Nanobody design against a Campylobacteraceae beta-lactamase

The target is a beta-lactamase from Campylobacteraceae, or possibly one domain of it. Its site combines a helical face, where charged and nonpolar residues mix, with a hydrophobic loop near the N-terminus. All structures and effects on binding described here come from computation rather than experiment.

Target sequence: MKKITKILVFSIPIFFLGCTAQNQGVKPSATTQSGKQDSQIVQKATTNLAQICDGLSIADCAYKGDKFYNQGDFRSAIYAYDTNCARQDVNSCLKMAKMFEKGEGVSVSKAAALDIYERACYSGNTPSCKDMQRLQK

Starting nanobody (VHH): QVQLVESGGGLVQAGGSLRLSCAASGYTGSIYYMGWYRQAPGKERELVAGINRIDGTTYYADSVKGRFTISRDNAKNTVYLQMNSLKPEDTAVYYCAARVGYIIGKDYWGQGTQVTVSS

Modelled complex:
């Protein structure tokens, strides 16, 4: 799957993760009025998800992510897990890998899931080695 | 911390070619995306080419499409930019960038390598 539906609805640091694929969801644009107020409105909505765990410990962020996940709010859950994964919390990385396999909050990405399992396996998480091998078939 | 080291820049005649390399080291997280930016004097830094390190999807700025090719070697955590048919307007400092993280991500930058294309 070369086309990734990555619609960062708001501000995009420009690696064009969603721009080089034909997006199948909402475009990363909002109705824009000229001036500062429109930029602030779009910016605030974007930063709310990106800041979902601001000031939270790894444990509190994981709890928040799990709460969102159990409520079916997969978008919020994966943002929380991604924040923790960037802080080297392997459990949050693995939860995110499973969400990539199932397309929960993101488009299905076997490649992203495999990358996570591969890194976890090589870092000593033995169960991830089985998931890595399963996806490599 | 993630360190990005660029190489392959230099002086070349218009119409010539250069191959830039960027090796990532010291990282323990996920590098989701790698790419090349450039900045000419007095101008804003602009994205030139990017590659999703995981699935291989690429992007090119319109100004370089058909002339530049980005590629990866995941075993070496390295990306390459093959620059063909170079023009004087391609003259700039070329920066490697990497995005660590799958969703939000944090960007890291190299020190840059000078590319100068003479007439």
């Amino acid at each position: 799957m070369k086309k990734i539906t990555k619609i960062l609805v708001f501000s995009i640091p420009i690696f064009f993760l969603g721009c080089t694929a034909q997006n199948q969801g909402v475009k990363p644009s909002a109705t824009t009025q000229s001036g500062k107020q429109d930029s602030q409105i779009v910016q605030k909505a974007t930063t709310n998800l990106a800041q979902i765990c601001d000031g939270l410990s790894i444990a509190d962020c994981a709890y928040k992510g799990d709460k969102f996940y159990n409520q079916g709010d997969f978008r919020s859950a994966i943002y929380a897990y991604d924040t923790n994964c960037a802080r080297q919390d392997v459990n949050s990385c693995l939860k995110m890998a499973k969400m990539f396999e199932k397309g929960e909050g993101v488009s299905v990405s076997k490649a992203a899931a495999l990358d996570i399992y591969e890194r976890a396996c090589y870092s000593g998480n033995t169960p991830s080695c089985k998931d890595m091998q399963r996806l490599q078939k | 911390q993630v360190q990005l080291v660029e190489s392959g820049g230099g002086l070349v005649q218009a119409g010539g070619s250069l191959r830039l390399s960027c090796a990532a080291s010291g990282y323990t997280g996920s590098i989701y995306y790698m790419g090349w930016y450039r900045q000419a004097p007095g101008k804003e830094r602009e994205l030139v080419a990017g590659i999703n390190r995981i699935d291989g999807t690429t992007y090119y700025a319109d100004s370089v499409k058909g002339r530049f090719t980005i590629s990866r070697d995941n075993a070496k955590n390295t990306v390459y930019l093959q620059m063909n048919s170079l023009k004087p307007e391609d003259t700039a400092v070329y920066y490697c960038a990497a995005r660590v993280g799958y969703i939000i991500g944090k960007d890291y930058w190299g020190q840059g390598t000078q590319v100068t294309v003479s007439s």

Numbering is sequential along each chain, not by an antibody scheme, and all mutations are in the binder. Initially, CDR3 residues Y102, I103 and I104 hydrogen-bond through their backbone to target D82. CDR1 meets target R119, CDR2 meets target D115, and framework residues Y37 and L47 cover target F15.

1. G29L replaces a CDR1 glycine whose backbone hydrogen-bonds to target R119. Predicted affinity is higher, and this becomes the working design. In a shifted pose, leucine keeps that bond and rests against target Q88, C93 and R119, probably burying surface that glycine leaves open.

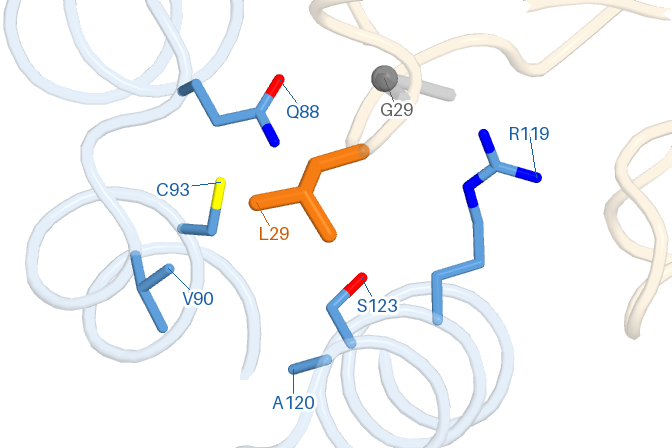
G29L near target Q88, C93 and R119, with the old side chain in gray, the new one in orange and target residues in blue. These views use one predicted model apiece and draw its polar contacts as dashes; a bond that most other predictions lack is treated as absent in the text.

2. S30G+Y33A+N52R+R99E spans all three CDRs. Y33 has no consistent partner, while S30 grazes target C85, A86 and R119, N52 target L8, and R99 target I14 and C19. The variant has higher predicted affinity, so all four mutations are carried forward. The binder repositions, with A33 against target F10 and E99 hydrogen-bonded to target S11. These loop contacts may account for the gain, but no mutation can be credited alone.

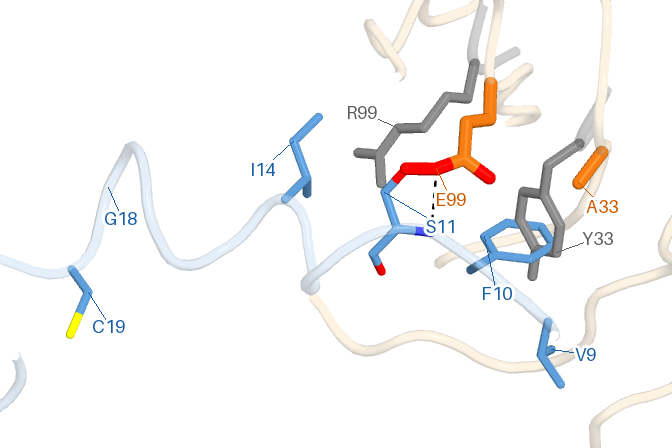
R99E and Y33A beside target F10, S11 and I14.

3. Y27Q+A33Y+I54W alters CDR1 and CDR2. Y27 hydrogen-bonds to the backbone of target C85 and lies against C85, A86 and Q88; binder A33 touches target F10, and I54 target A111 and D115. Predicted affinity is lower, and the working design stands. Q27 retains only target Q88, Y33 meets target T5, and W54 adds target A112. The loss at position 27 plausibly outweighs what the new rings provide.

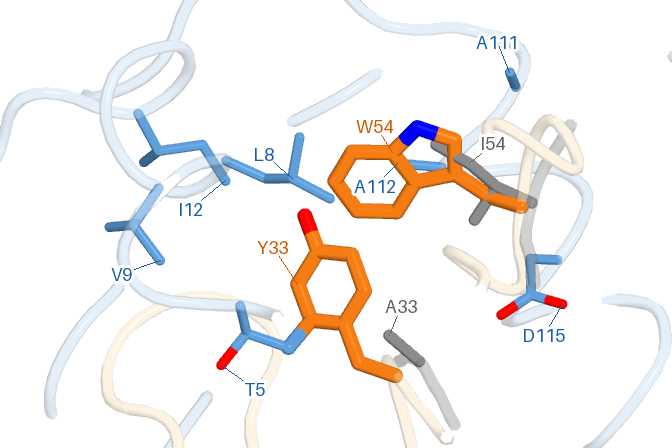
I54W and A33Y with target T5, A111, A112 and D115.

4. G30E+G50P+I103Q replaces two glycines that skim target R119 and F10, respectively, and a CDR3 isoleucine that sits against target Y79 and D82. Predicted affinity is far lower, and the mutations are dropped. No reliable pose emerges, so contacts cannot explain the result. Proline may distort the start of CDR2, or glutamine may suit the aromatic Y79 poorly.

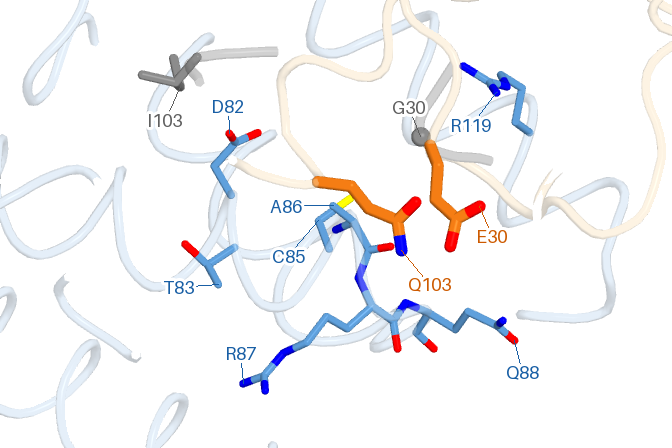
I103Q and G30E, laid onto the earlier design's pose, near target D82, C85 and R119.

5. L29D puts an acid in place of the leucine that contacts target V90, C93 and R119. The result is lower predicted affinity, so leucine stays. Aspartate keeps the backbone bond and contact with R119 but loses V90 and C93. Despite the nearby arginine, this spot appears to reward nonpolar bulk over negative charge.

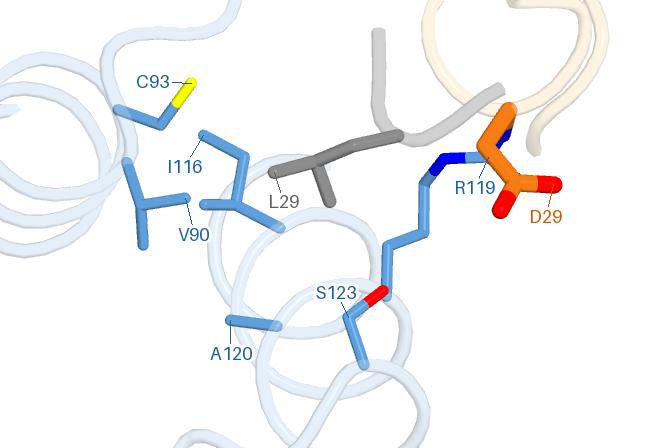
L29D among target V90, C93 and R119.

6. G30L+G101V+I104L enlarges glycines that brush target R119 and D82, respectively, and reshapes a CDR3 side chain resting on target A50 and Y79. With far lower predicted affinity, the variant is set aside. Its placement is too uncertain to assign contacts. One possibility is that losing the glycines disturbs the loop conformations, since glycine allows backbone angles that other residues resist.

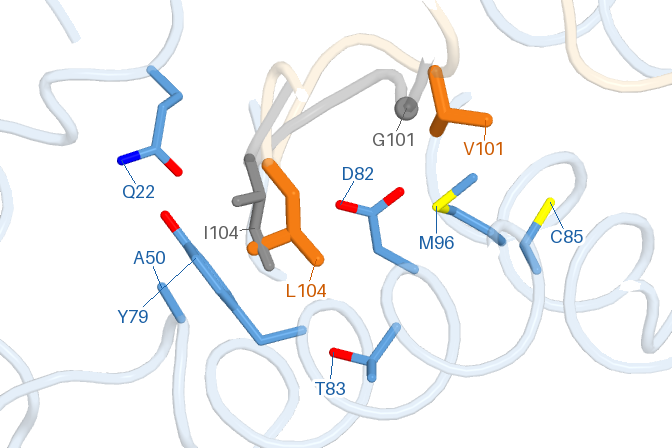
I104L and G101V with target A50, Y79 and D82.

7. A33T+R53S+I54L+I104F touches every CDR. R53 forms a salt bridge with target D115, though close to the like-charged R119; binder A33 meets target F10, I54 target A111 and D115, and I104 target A50 and Y79. Predicted affinity comes out lower, and nothing is kept. T33 still touches target F10, and S53 trades the salt bridge for a hydrogen bond to target R119. L54 loses target A111 and F104 loses target Y79, so several losses may add up.

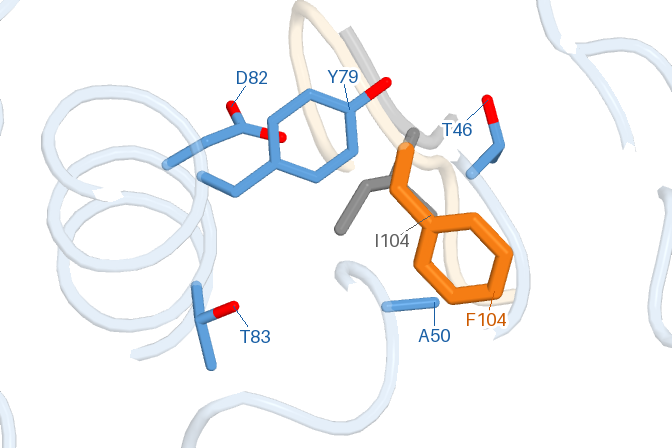
I104F near target A50, Y79 and D82.

8. R52N restores the original CDR2 residue where arginine has no lasting contact. Predicted affinity is about the same, and the working design keeps R52. The pose shifts, but asparagine only grazes target I12. This suggests that N52R contributes little to the gain in variant 2.

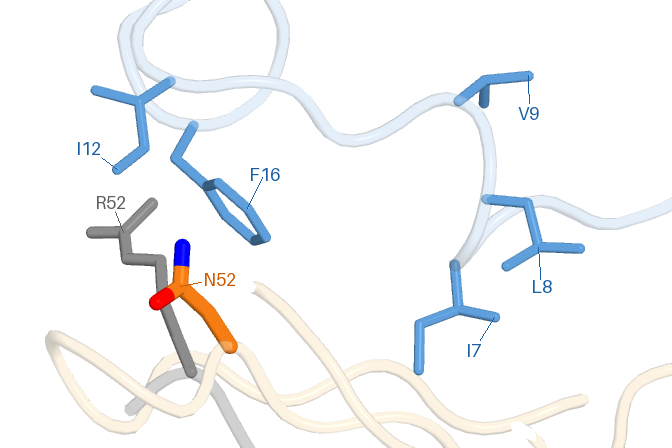
R52N beside target L8, I12 and F16.

9. E99Y replaces the CDR3 glutamate that hydrogen-bonds to target S11. This gives lower predicted affinity and is not adopted. Tyrosine lies against target F16, and binder A33 moves from target F10 to F16. The new aromatic contact apparently does not repay the loss of the earlier arrangement.

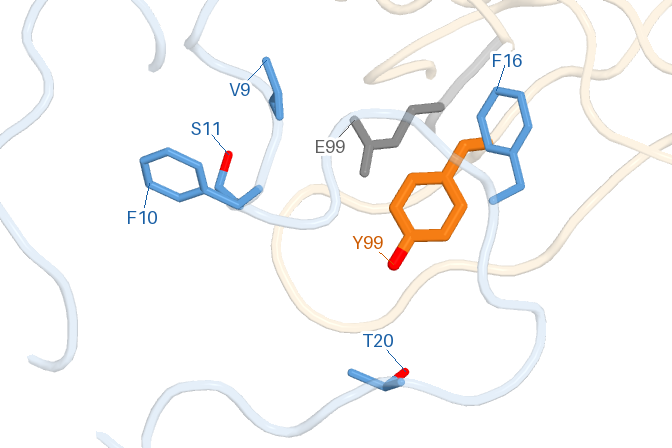
E99Y with target F10, S11 and F16.

10. E99Q+K106R+D107Y changes the same partner of target S11, along with two CDR3 residues that have no regular contacts. Predicted affinity is higher, making this the working design. Q99 and A33 now meet target F15, R106 hydrogen-bonds to target T83, and Y107 rests on target I14. The S11 bond is evidently dispensable. Removing two acids beside a hydrophobic loop may help, as may the added helix contact, but their effects are not separated.

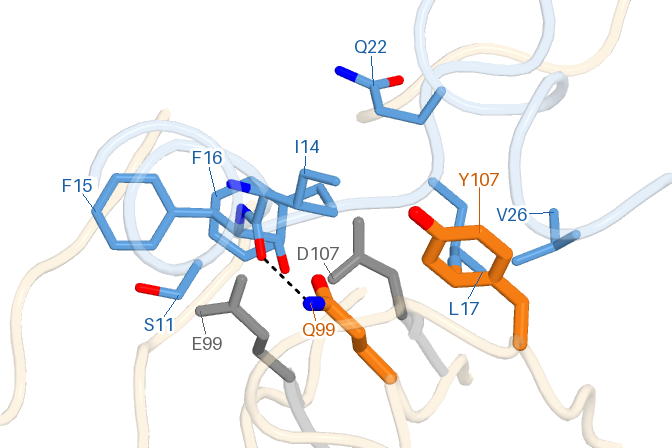
E99Q and D107Y near target S11, I14 and F15.

11. I31T+R52F+V100Y+R106H again involves all three CDRs. The I31 backbone bonds to target R119, R52 has no stable partner, V100 touches target A86, and R106 bonds to target T83. Here predicted affinity is far lower, and the working design is unchanged. T31 adds a bond to target R119, F52 reaches target V9 and P13, and Y100 and H106 both meet target A86. The T83 bond disappears, as does the contact between binder Y102 and target A112, though these losses do not clearly explain so large a drop.

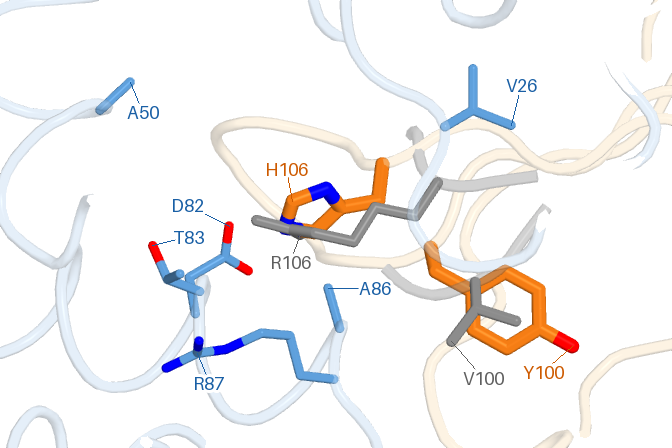
R106H and V100Y beside target D82, T83 and A86.

12. L29D+G30Y+Y32F+I104K mainly reworks CDR1. L29 covers target V90, C93 and R119, G30 skims target C85 and R119, Y32 has no settled contact, and I104 lies on target A50 and Y79. The variant is lower in predicted affinity and is discarded. Y30 reaches target C85, C93, I116 and R119, F32 meets target L17 through C19, and K104 keeps the isoleucine's partners. However, D29 again loses target V90 and C93, and binder T28 and I31 lose backbone bonds to target R119, which may cancel the added aromatic packing.

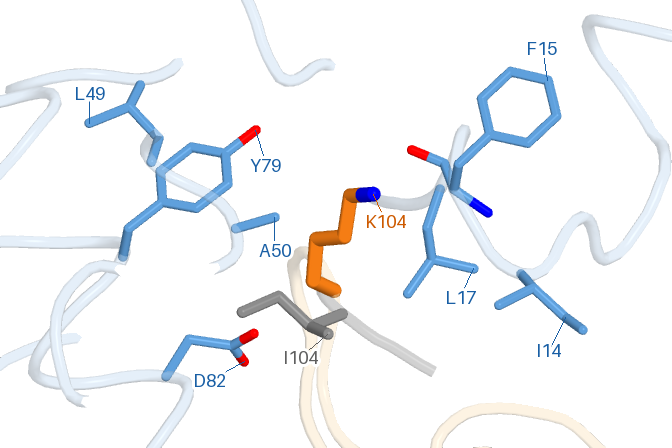
I104K with target A50, Y79 and D82.

13. R53D+Y59L+Y107M reverses the charge of the CDR2 arginine paired with target D115 near R119, and replaces tyrosines touching target F16 and I14, respectively. Predicted affinity is far higher, and all three join the working design. D53 forms a salt bridge with target R119, although it sits near the like-charged D115. L59 and M107 keep the tyrosines' partners, and each adds target F15. Both the new charge pairing and a closer aliphatic fit around the loop could contribute.

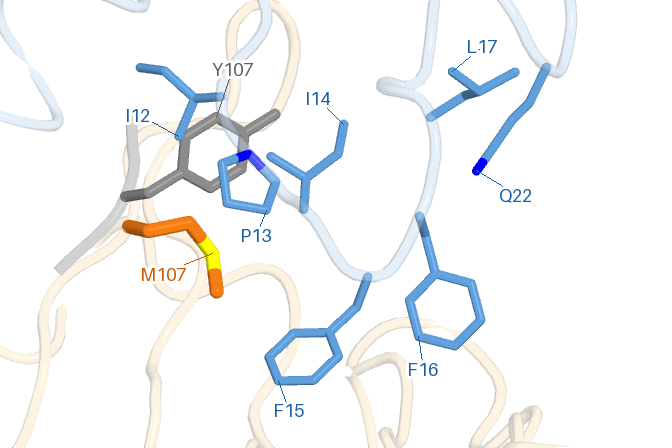
Y107M near target I14, F15 and F16.

14. Y27V removes the CDR1 tyrosine that contacts target C85 and Q88 and hydrogen-bonds to the C85 backbone. Lower predicted affinity follows, so tyrosine is retained. Valine touches only Q88, and new backbone bonds from binder T28 and L29 do not compensate. This single mutation supports the reading of variant 3: tyrosine's reach and hydrogen bond seem to matter.

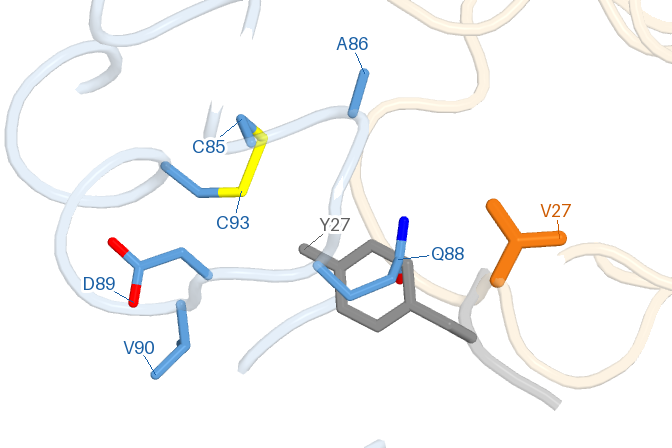
Y27V beside target C85, A86 and Q88.

15. Y27L+L29I+D53V+G101Y changes that same tyrosine, the leucine on target V90, C93, R119 and A120, the aspartate paired with target R119, and the glycine grazing target D82. Predicted affinity is far lower, and the mutations are not kept. L27 loses target C85, I29 loses target V90, and V53 cannot form the salt bridge. These losses probably exceed the value of a new hydrogen bond from Y101 to target N23.

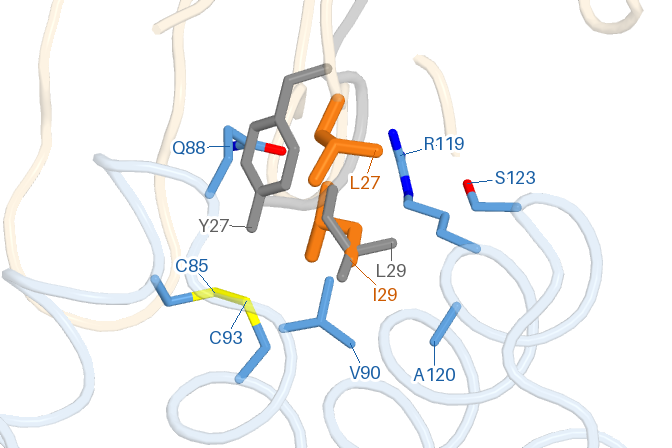
L29I and Y27L among target C85, Q88, V90 and R119.

The best design overall is variant 13, with a confidently modelled interface and far higher predicted affinity than the start. It carries G29L+S30G+Y33A+N52R+R53D+Y59L+R99Q+K106R+D107M.

Final sequence: QVQLVESGGGLVQAGGSLRLSCAASGYTLGIYAMGWYRQAPGKERELVAGIRDIDGTTLYADSVKGRFTISRDNAKNTVYLQMNSLKPEDTAVYYCAAQVGYIIGRMYWGQGTQVTVSS

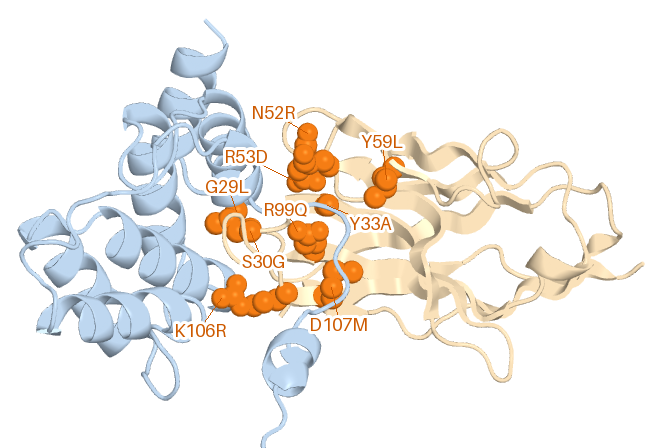
The whole final complex, with the target in pale blue, the binder in pale orange and side chains that differ from the start as orange spheres.

On the helical face, the predictions favor a CDR3 whose backbone at 102–104 bonds to target D82. Binder Y102, never varied, lies against target M96, F100 and I116, while I103 and I104 cover target Y79. In CDR1, single mutations support tyrosine at 27, reaching target C85, and leucine at 29, against target V90 and C93. Evidence from combined mutations favors an acid at 53 for target R119 and arginine at 106 for target D82 and T83.

Around target I14, F15 and F16, the predictions favor mostly uncharged binder residues: a small A33, aliphatic L59 and M107, framework Y37 and L47, and Q99 bonding to the loop backbone. The modelled contacts with this loop change often, so their details are less certain. Binder position 52 accepts arginine or asparagine about equally.

The clearest things to avoid are a short side chain at 27, aspartate at 29 and tyrosine at 99. Replacing G30, G50, I54, G101, I103 or I104 also accompanies lower predicted affinity, but only in combinations, so the individual costs remain unknown.